Engineer: The target is a DUF6455 domain-containing protein from Rhodovulum.

Target sequence: MSGQSKYDEHTELVEKMAAVLGVDLTEEAMAGNWTPEDMQATVSRCLGCTDPAHCKGWLEDQQEDAAHAPGYCRNKDLLEAMRTRLVSA

Starting minibinder: SPEAFYAAMTEVLEILQRLYQAAISPEEHKELKNNRKEFEEFVDRLEEFVEELREEMIEELEKGDDDLLELSLAMARIALRAIKKIRNIVVNN

Computed backbone of the complex, before any changes:
Amino acid sequence: MSGQSKYDEHTELVEKMAAVLGVDLTEEAMAGNWTPEDMQATVSRCLGCTDPAHCKGWLEDQQEDAAHAPGYCRNKDLLEAMRTRLVSA
Amino acid sequence: SPEAFYAAMTEVLEILQRLYQAAISPEEHKELKNNRKEFEEFVDRLEEFVEELREEMIEELEKGDDDLLELSLAMARIALRAIKKIRNIVVNN
Repeated sequence: MSGQSKYDEHTELVEKMAAVLGVDLTEEAMAGNWTPEDMQATVSRCLGCTDPAHCKGWLEDQQEDAAHAPGYCRNKDLLEAMRTRLVSA
Repeated sequence: SPEAFYAAMTEVLEILQRLYQAAISPEEHKELKNNRKEFEEFVDRLEEFVEELREEMIEELEKGDDDLLELSLAMARIALRAIKKIRNIVVNN
């Protein structure tokens, strides 16, 4: 079992999706807004995605500051809620 | 064990959360800058500890998949990024 695991791959996808939405997950973690329990749930939802290749293509096509995650993203509600809190602050 | 790695990374993240809050607090930030050498030594040792744990976790993952071990590795990635951010806030401001 060498190379990048599926878990690690999906952690990166989640971080990239968050970044496109203007959310720095490292800073959210440091603020206590994204706990280890949240990290596990977030990555688990992403692992359930049936087409990560389409997600990767979408992320490559985005400029930063997208207002919405794609409709198929299982983390859409979480990440958009984080974005909303950051914009409203 | 995966449980031990998770516990260690939980402690590291808690330390970093407190250090991050100090780094962005005006009065605590000033104290960190006034004690910059001690701050840098502490952060350097913490970074070395996380990097050593990460290496051990990678070796354990090669023996078989474990969800808690994978989570602990993700926590280590976040910890190392947080260390870079905290160092930058204190050193460059």

Analyst: All structures here are computed, as is every judgment of whether binding rises, falls or holds; nothing is measured.

Engineer: Is Y20L/E70Q/A82Q something I'd regret ordering?

Analyst: Probably; predicted binding is far worse. In the parent sequence, Y20 on helix 1 and A82 on helix 4 touch the target's M30, while E70 hydrogen-bonds to its S5 and rests on its Y7. The variant has no reliable placement, so no single swap can be blamed.

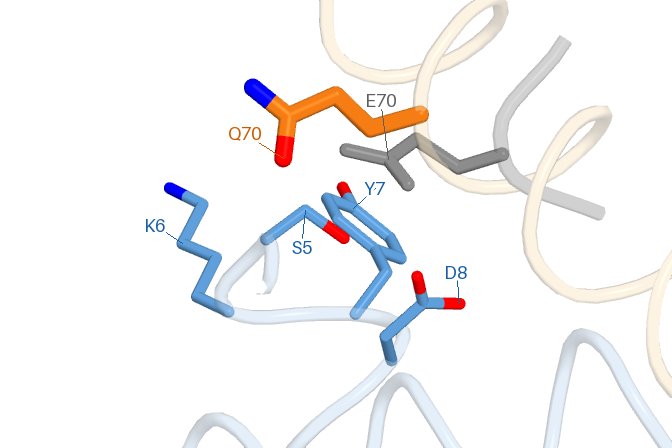
E70Q near the target's S5 and Y7, with the old side chain gray, the new one orange and target residues blue. Here and below, any dashes link polar atoms that lie close in one sampled model; a bond that most other predictions lack is treated as absent in the text.

Engineer: Is Y6W/L71F worth synthesizing for tighter binding?

Analyst: Probably not; modelled binding looks unchanged. W6 covers the target's P36 as tyrosine did. On helix 4, F71 keeps the target's Q40 and trades M39 for Y7 and V43. The larger rings bring no net gain, so the parent sequence stays.

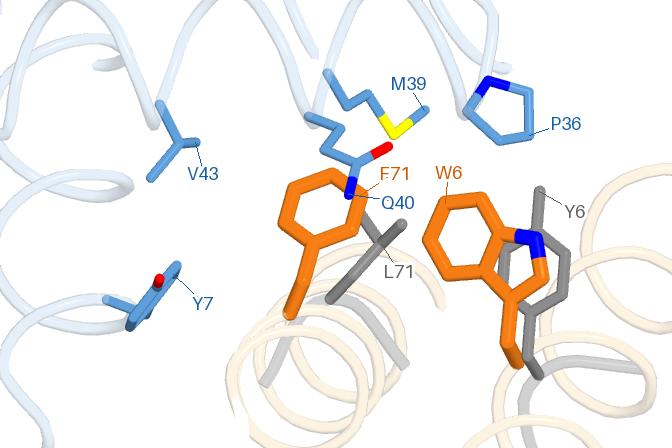
L71F and Y6W with the target's Y7, P36, M39, Q40 and V43.

Engineer: Is L71W/I78A favourable or unfavourable?

Analyst: Strongly unfavourable, as predicted. W71 reaches the same target residues as F71, but A78 gives up isoleucine's hold on the target's T26 and W34. The binder's Y6 and E70 also lose contacts. A hollow at 78 is a plausible cause, though tryptophan's bulk may contribute.

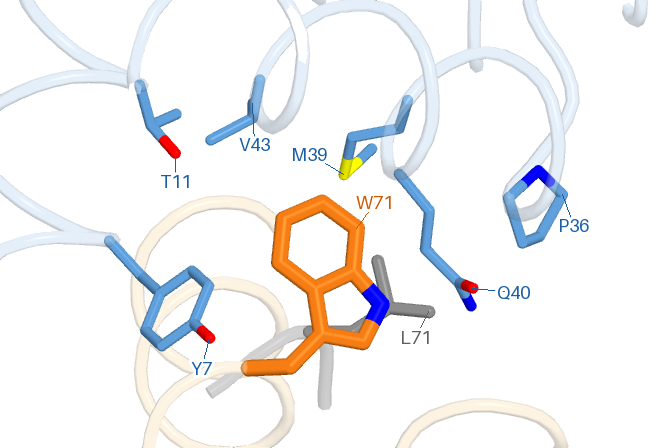
L71W beside the target's Y7, M39, Q40 and V43.

Engineer: I'm planning L13W/A82G. What happens to binding?

Analyst: Predicted binding increases, and this becomes the parent sequence. L13 on helix 1 only grazed the target, whereas W13 spreads across its A29, W34, T35, P36 and M39. G82 retreats from the target's M30. The broad indole probably fills unused space, but neither swap is tested alone.

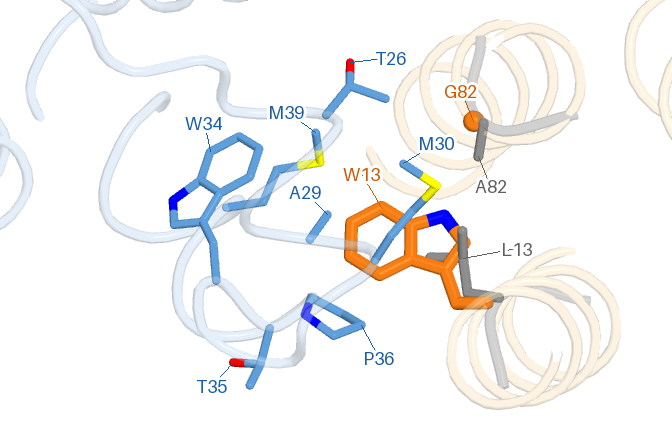
L13W and A82G with the target's A29, M30, W34, P36 and M39.

Engineer: Would I regret ordering Y20L/E70I/L71M?

Analyst: Probably; computed binding drops sharply. L20 keeps the target's M30 but loses A31 and tyrosine's hydrogen bond to E27. I70 cannot hydrogen-bond to the target's S5, and M71 leaves its M39 for P36 and E37. The whole binder shifts, pulling W13 off the target's T35 and P36, which obscures the cause.

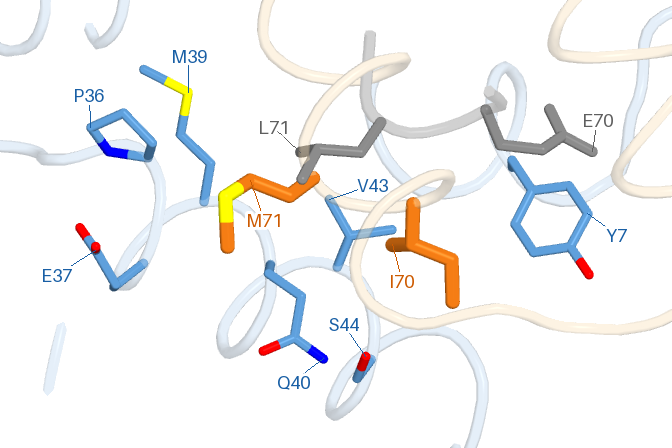
L71M and E70I near the target's Y7, P36, E37, Q40 and V43.

Engineer: Does Q17E/Y20M merit synthesis?

Analyst: Probably not; expected binding is about the same. On helix 1, E17 still touches the target's M30 and G32, but cannot donate glutamine's hydrogen bond to the A29 backbone. M20 retains only the target's M30. Neither lost hydrogen bond seems essential. The parent sequence stays.

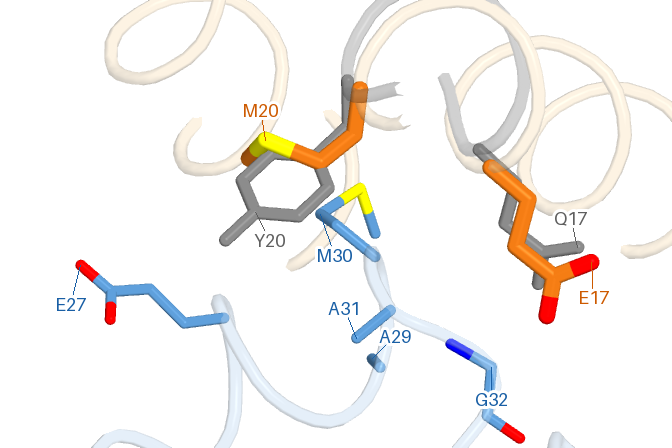
Q17E and Y20M with the target's E27, A29, M30, A31 and G32.

Engineer: Which way does Q17M/L71H/K85R move binding?

Analyst: Neither; it is predicted to be neutral and isn't kept. M17 loses the backbone bond to the target's A29, while H71 gains hydrogen bonds to its Y7 and P36 backbone. On helix 4, R85 keeps lysine's salt bridge to the target's D24 and adds E27. Extra polar contacts may barely repay the cost of shedding water.

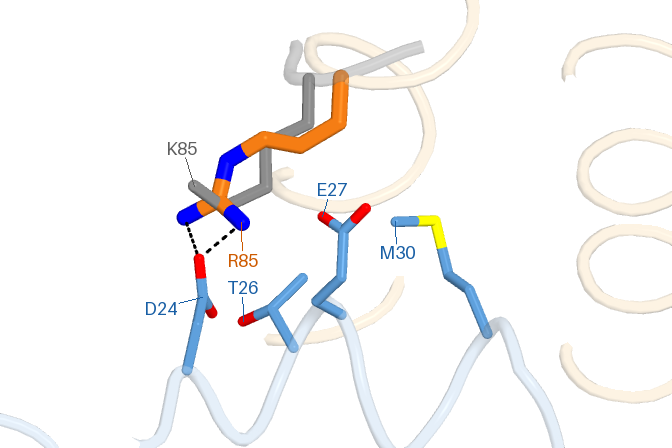
K85R near the target's D24, T26, E27 and M30.

Engineer: Suppose I introduce Q17N/E70R/A74Y. What happens?

Analyst: Modelled binding increases, and all three swaps enter the parent sequence. A74 on helix 4 hardly reached the target. Y74 lies against its T11, E15, W34, M39 and V43 and hydrogen-bonds to E15, using both ring and hydroxyl. N17 bonds to the target's backbone at M30 as well as A29, while R70 keeps Y7 but loses S5. Filling the gap at 74 is my leading explanation, though it isn't isolated.

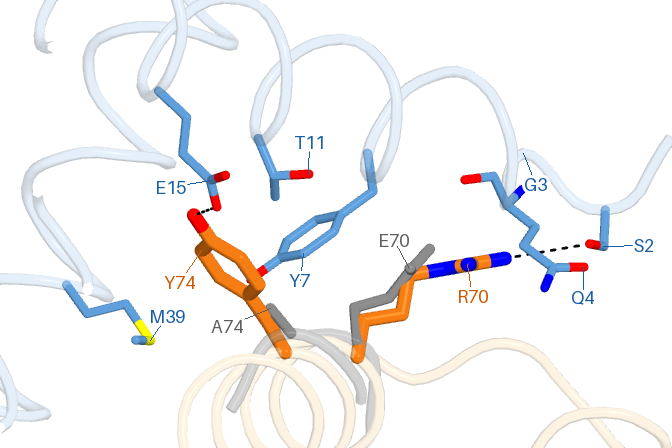
A74Y and E70R with the target's Y7, T11, E15 and M39.

Engineer: Is E31F/R77K an order I'd regret?

Analyst: Not really; predicted binding holds, as does the parent sequence. The binder's position 31, on helix 2, has no lasting target contact either way. K77 on helix 4 loses arginine's salt bridge to the target's D8 and hydrogen bond to T11, so those look dispensable.

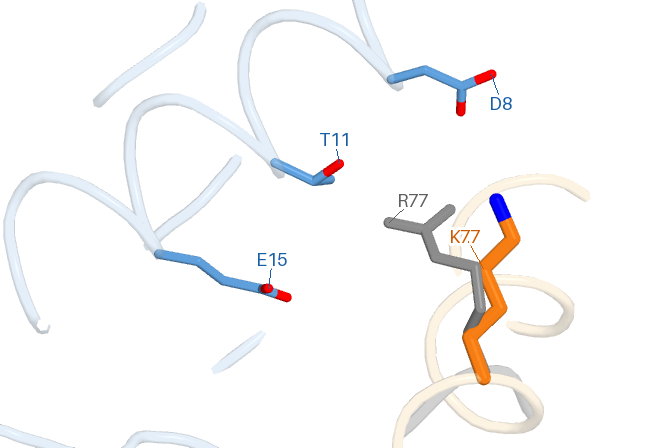
R77K near the target's D8, T11 and E15.

Engineer: Is R70Q/I78V worth making for tighter binding?

Analyst: Probably not; computed binding is level, so it isn't adopted. Q70 rests on the target's Y7 as arginine did, suggesting the charge is unnecessary. V78 preserves isoleucine's contacts with the target's T26 and M39. A smaller branched side chain apparently suffices where alanine lost contact.

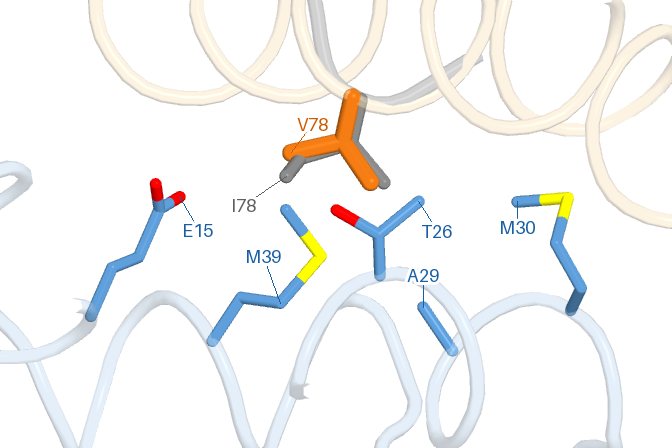
I78V with the target's T26 and M39.

Engineer: Favourable or unfavourable: R36L/R77K/K85L?

Analyst: Neither; the prediction is neutral, leaving the parent sequence in place. The binder's position 36, on helix 3, stays off the interface, and K77 only brushes the target. L85 forfeits salt bridges to the target's D24 and E27 but still leans on E27. Water may screen these charge pairs, limiting their value.

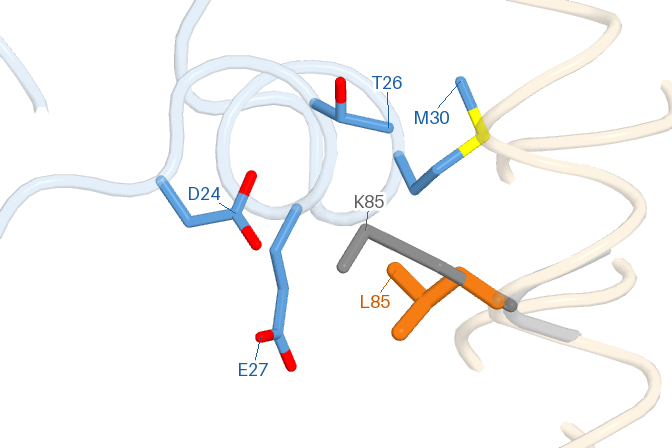
K85L near the target's D24, T26 and E27.

Engineer: What if I introduce D65E/R81Q?

Analyst: Expected binding stays put, and neither swap is kept. The binder's loop position 65 makes no stable target contact before or after. Q81 on helix 4 exchanges a salt bridge with the target's E15 for a hydrogen bond to T26. The binder's R77 picks up E15, possibly compensating.

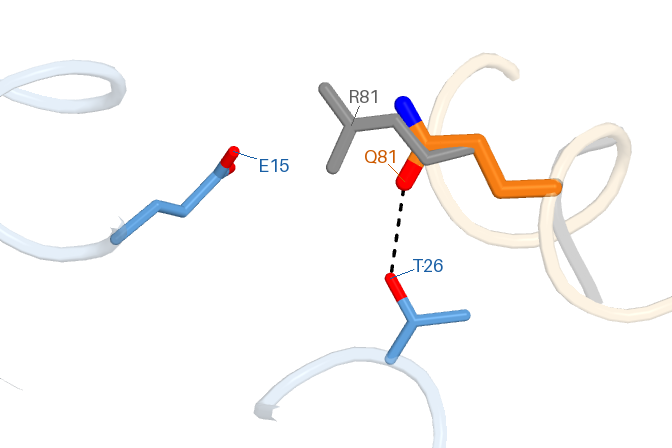
R81Q with the target's E15 and T26.

Engineer: Would I be sorry to order Y6A/Y20L?

Analyst: Probably; predicted binding is much worse. A6 no longer reaches the target's P36, removing a ring-on-proline contact. L20 keeps the target's M30 and A31 but loses E27. Methionine also lost E27 without a penalty, so that bond alone is a poor explanation. Y20L recurs in variants that fare badly, though always with other swaps.

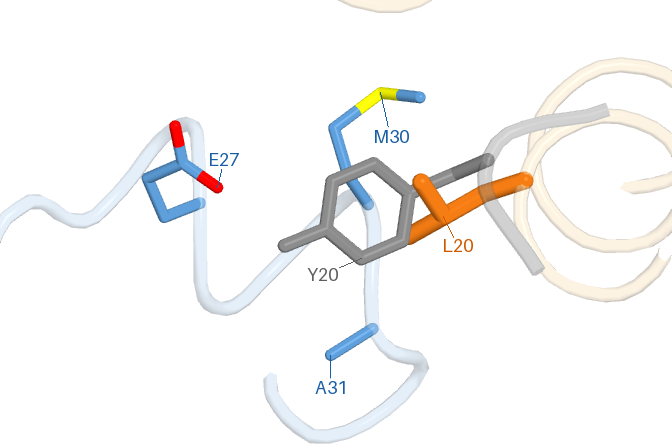
Y20L beside the target's E27, M30 and A31.

Engineer: Is Y20H/L71E worth synthesizing?

Analyst: Probably not; modelled binding matches the parent sequence, which stays. H20 keeps the target's M30 and A31, and hydrogen-bonds to the M30 backbone in place of E27. E71 touches the target's Y7 and Q40, leaving M39. That a charge is accepted suggests 71 is partly exposed.

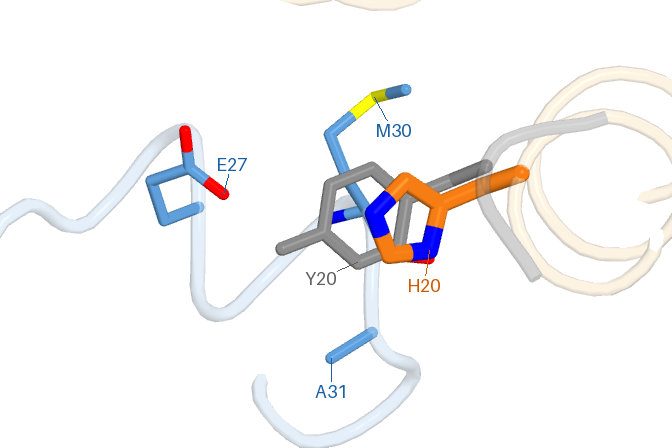
Y20H beside the target's E27, M30 and A31.

Engineer: Is L61V/K85M favourable for binding?

Analyst: It looks neutral in the prediction and isn't carried forward. The binder's position 61, on helix 3, remains clear of the target. M85 lies along the target's T26 and E27 without lysine's salt bridges, again suggesting that charge is optional here.

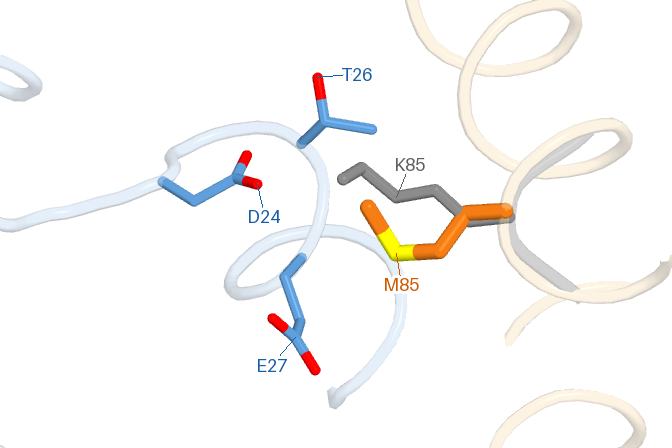
K85M near the target's D24, T26 and E27.

Engineer: And if I introduce L71F/R81N?

Analyst: Computed binding stays put, so the parent sequence stands. F71 keeps the target's M39 and Q40 and adds P36. The short N81 loses the target's E15 and scarcely reaches T26, while the binder's R77 again takes over the salt bridge.

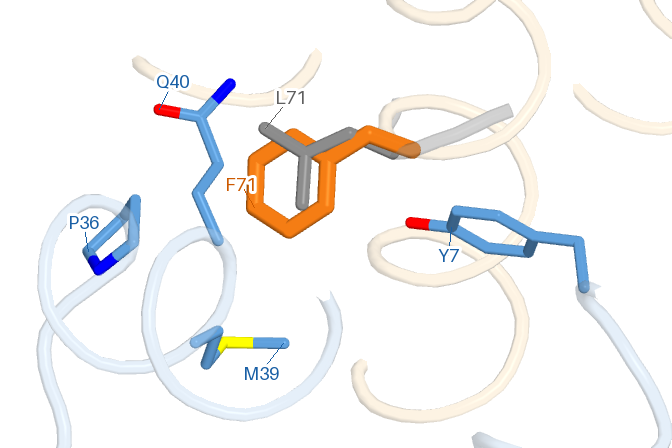
L71F with the target's Y7, P36, M39 and Q40.

Engineer: Which design is best overall?

Analyst: The one carrying L13W/Q17N/E70R/A74Y/A82G. It is predicted to bind far better than the start, with a confidently modelled interface.

Final sequence: SPEAFYAAMTEVWEILNRLYQAAISPEEHKELKNNRKEFEEFVDRLEEFVEELREEMIEELEKGDDDLLRLSLYMARIALRGIKKIRNIVVNN

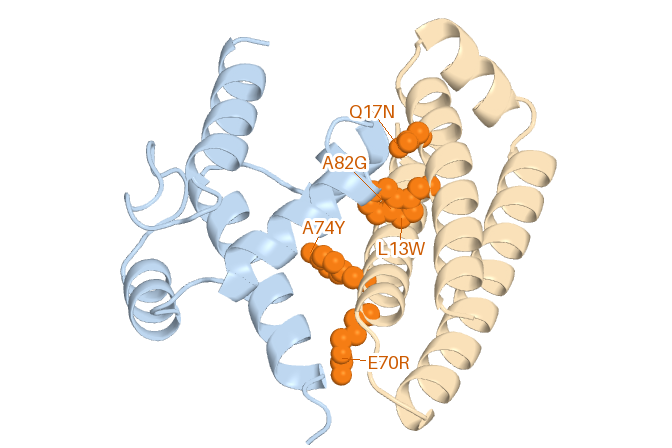
The whole final complex, with the target pale blue, the binder pale orange and side chains that differ from the start as orange spheres.

Engineer: What does this target want from a binder?

Analyst: The predictions favor large aromatics on helices 1 and 4 where smaller residues fall short: W13 over the target's A29, P36 and M39, and Y74 against its T11, E15, W34 and M39. Both arrived with other swaps, so their credit is inferred.

Around them, the predictions favor an aromatic at binder position 6 for the target's P36, and isoleucine or valine at 78 for its T26 and M39. Tyrosine, histidine or methionine at 20 can cover the target's M30, and asparagine at 17 suits the neighbouring backbone. Binder positions 70 and 71 accept varied chemistry, and the salt bridges from 77, 81 and 85 appear replaceable.

The swaps to avoid are alanine at 6 or 78 and leucine at 20. A82Q, E70I, L71M and L71W also appear only in variants predicted to bind far worse, although none of these swaps is tested alone.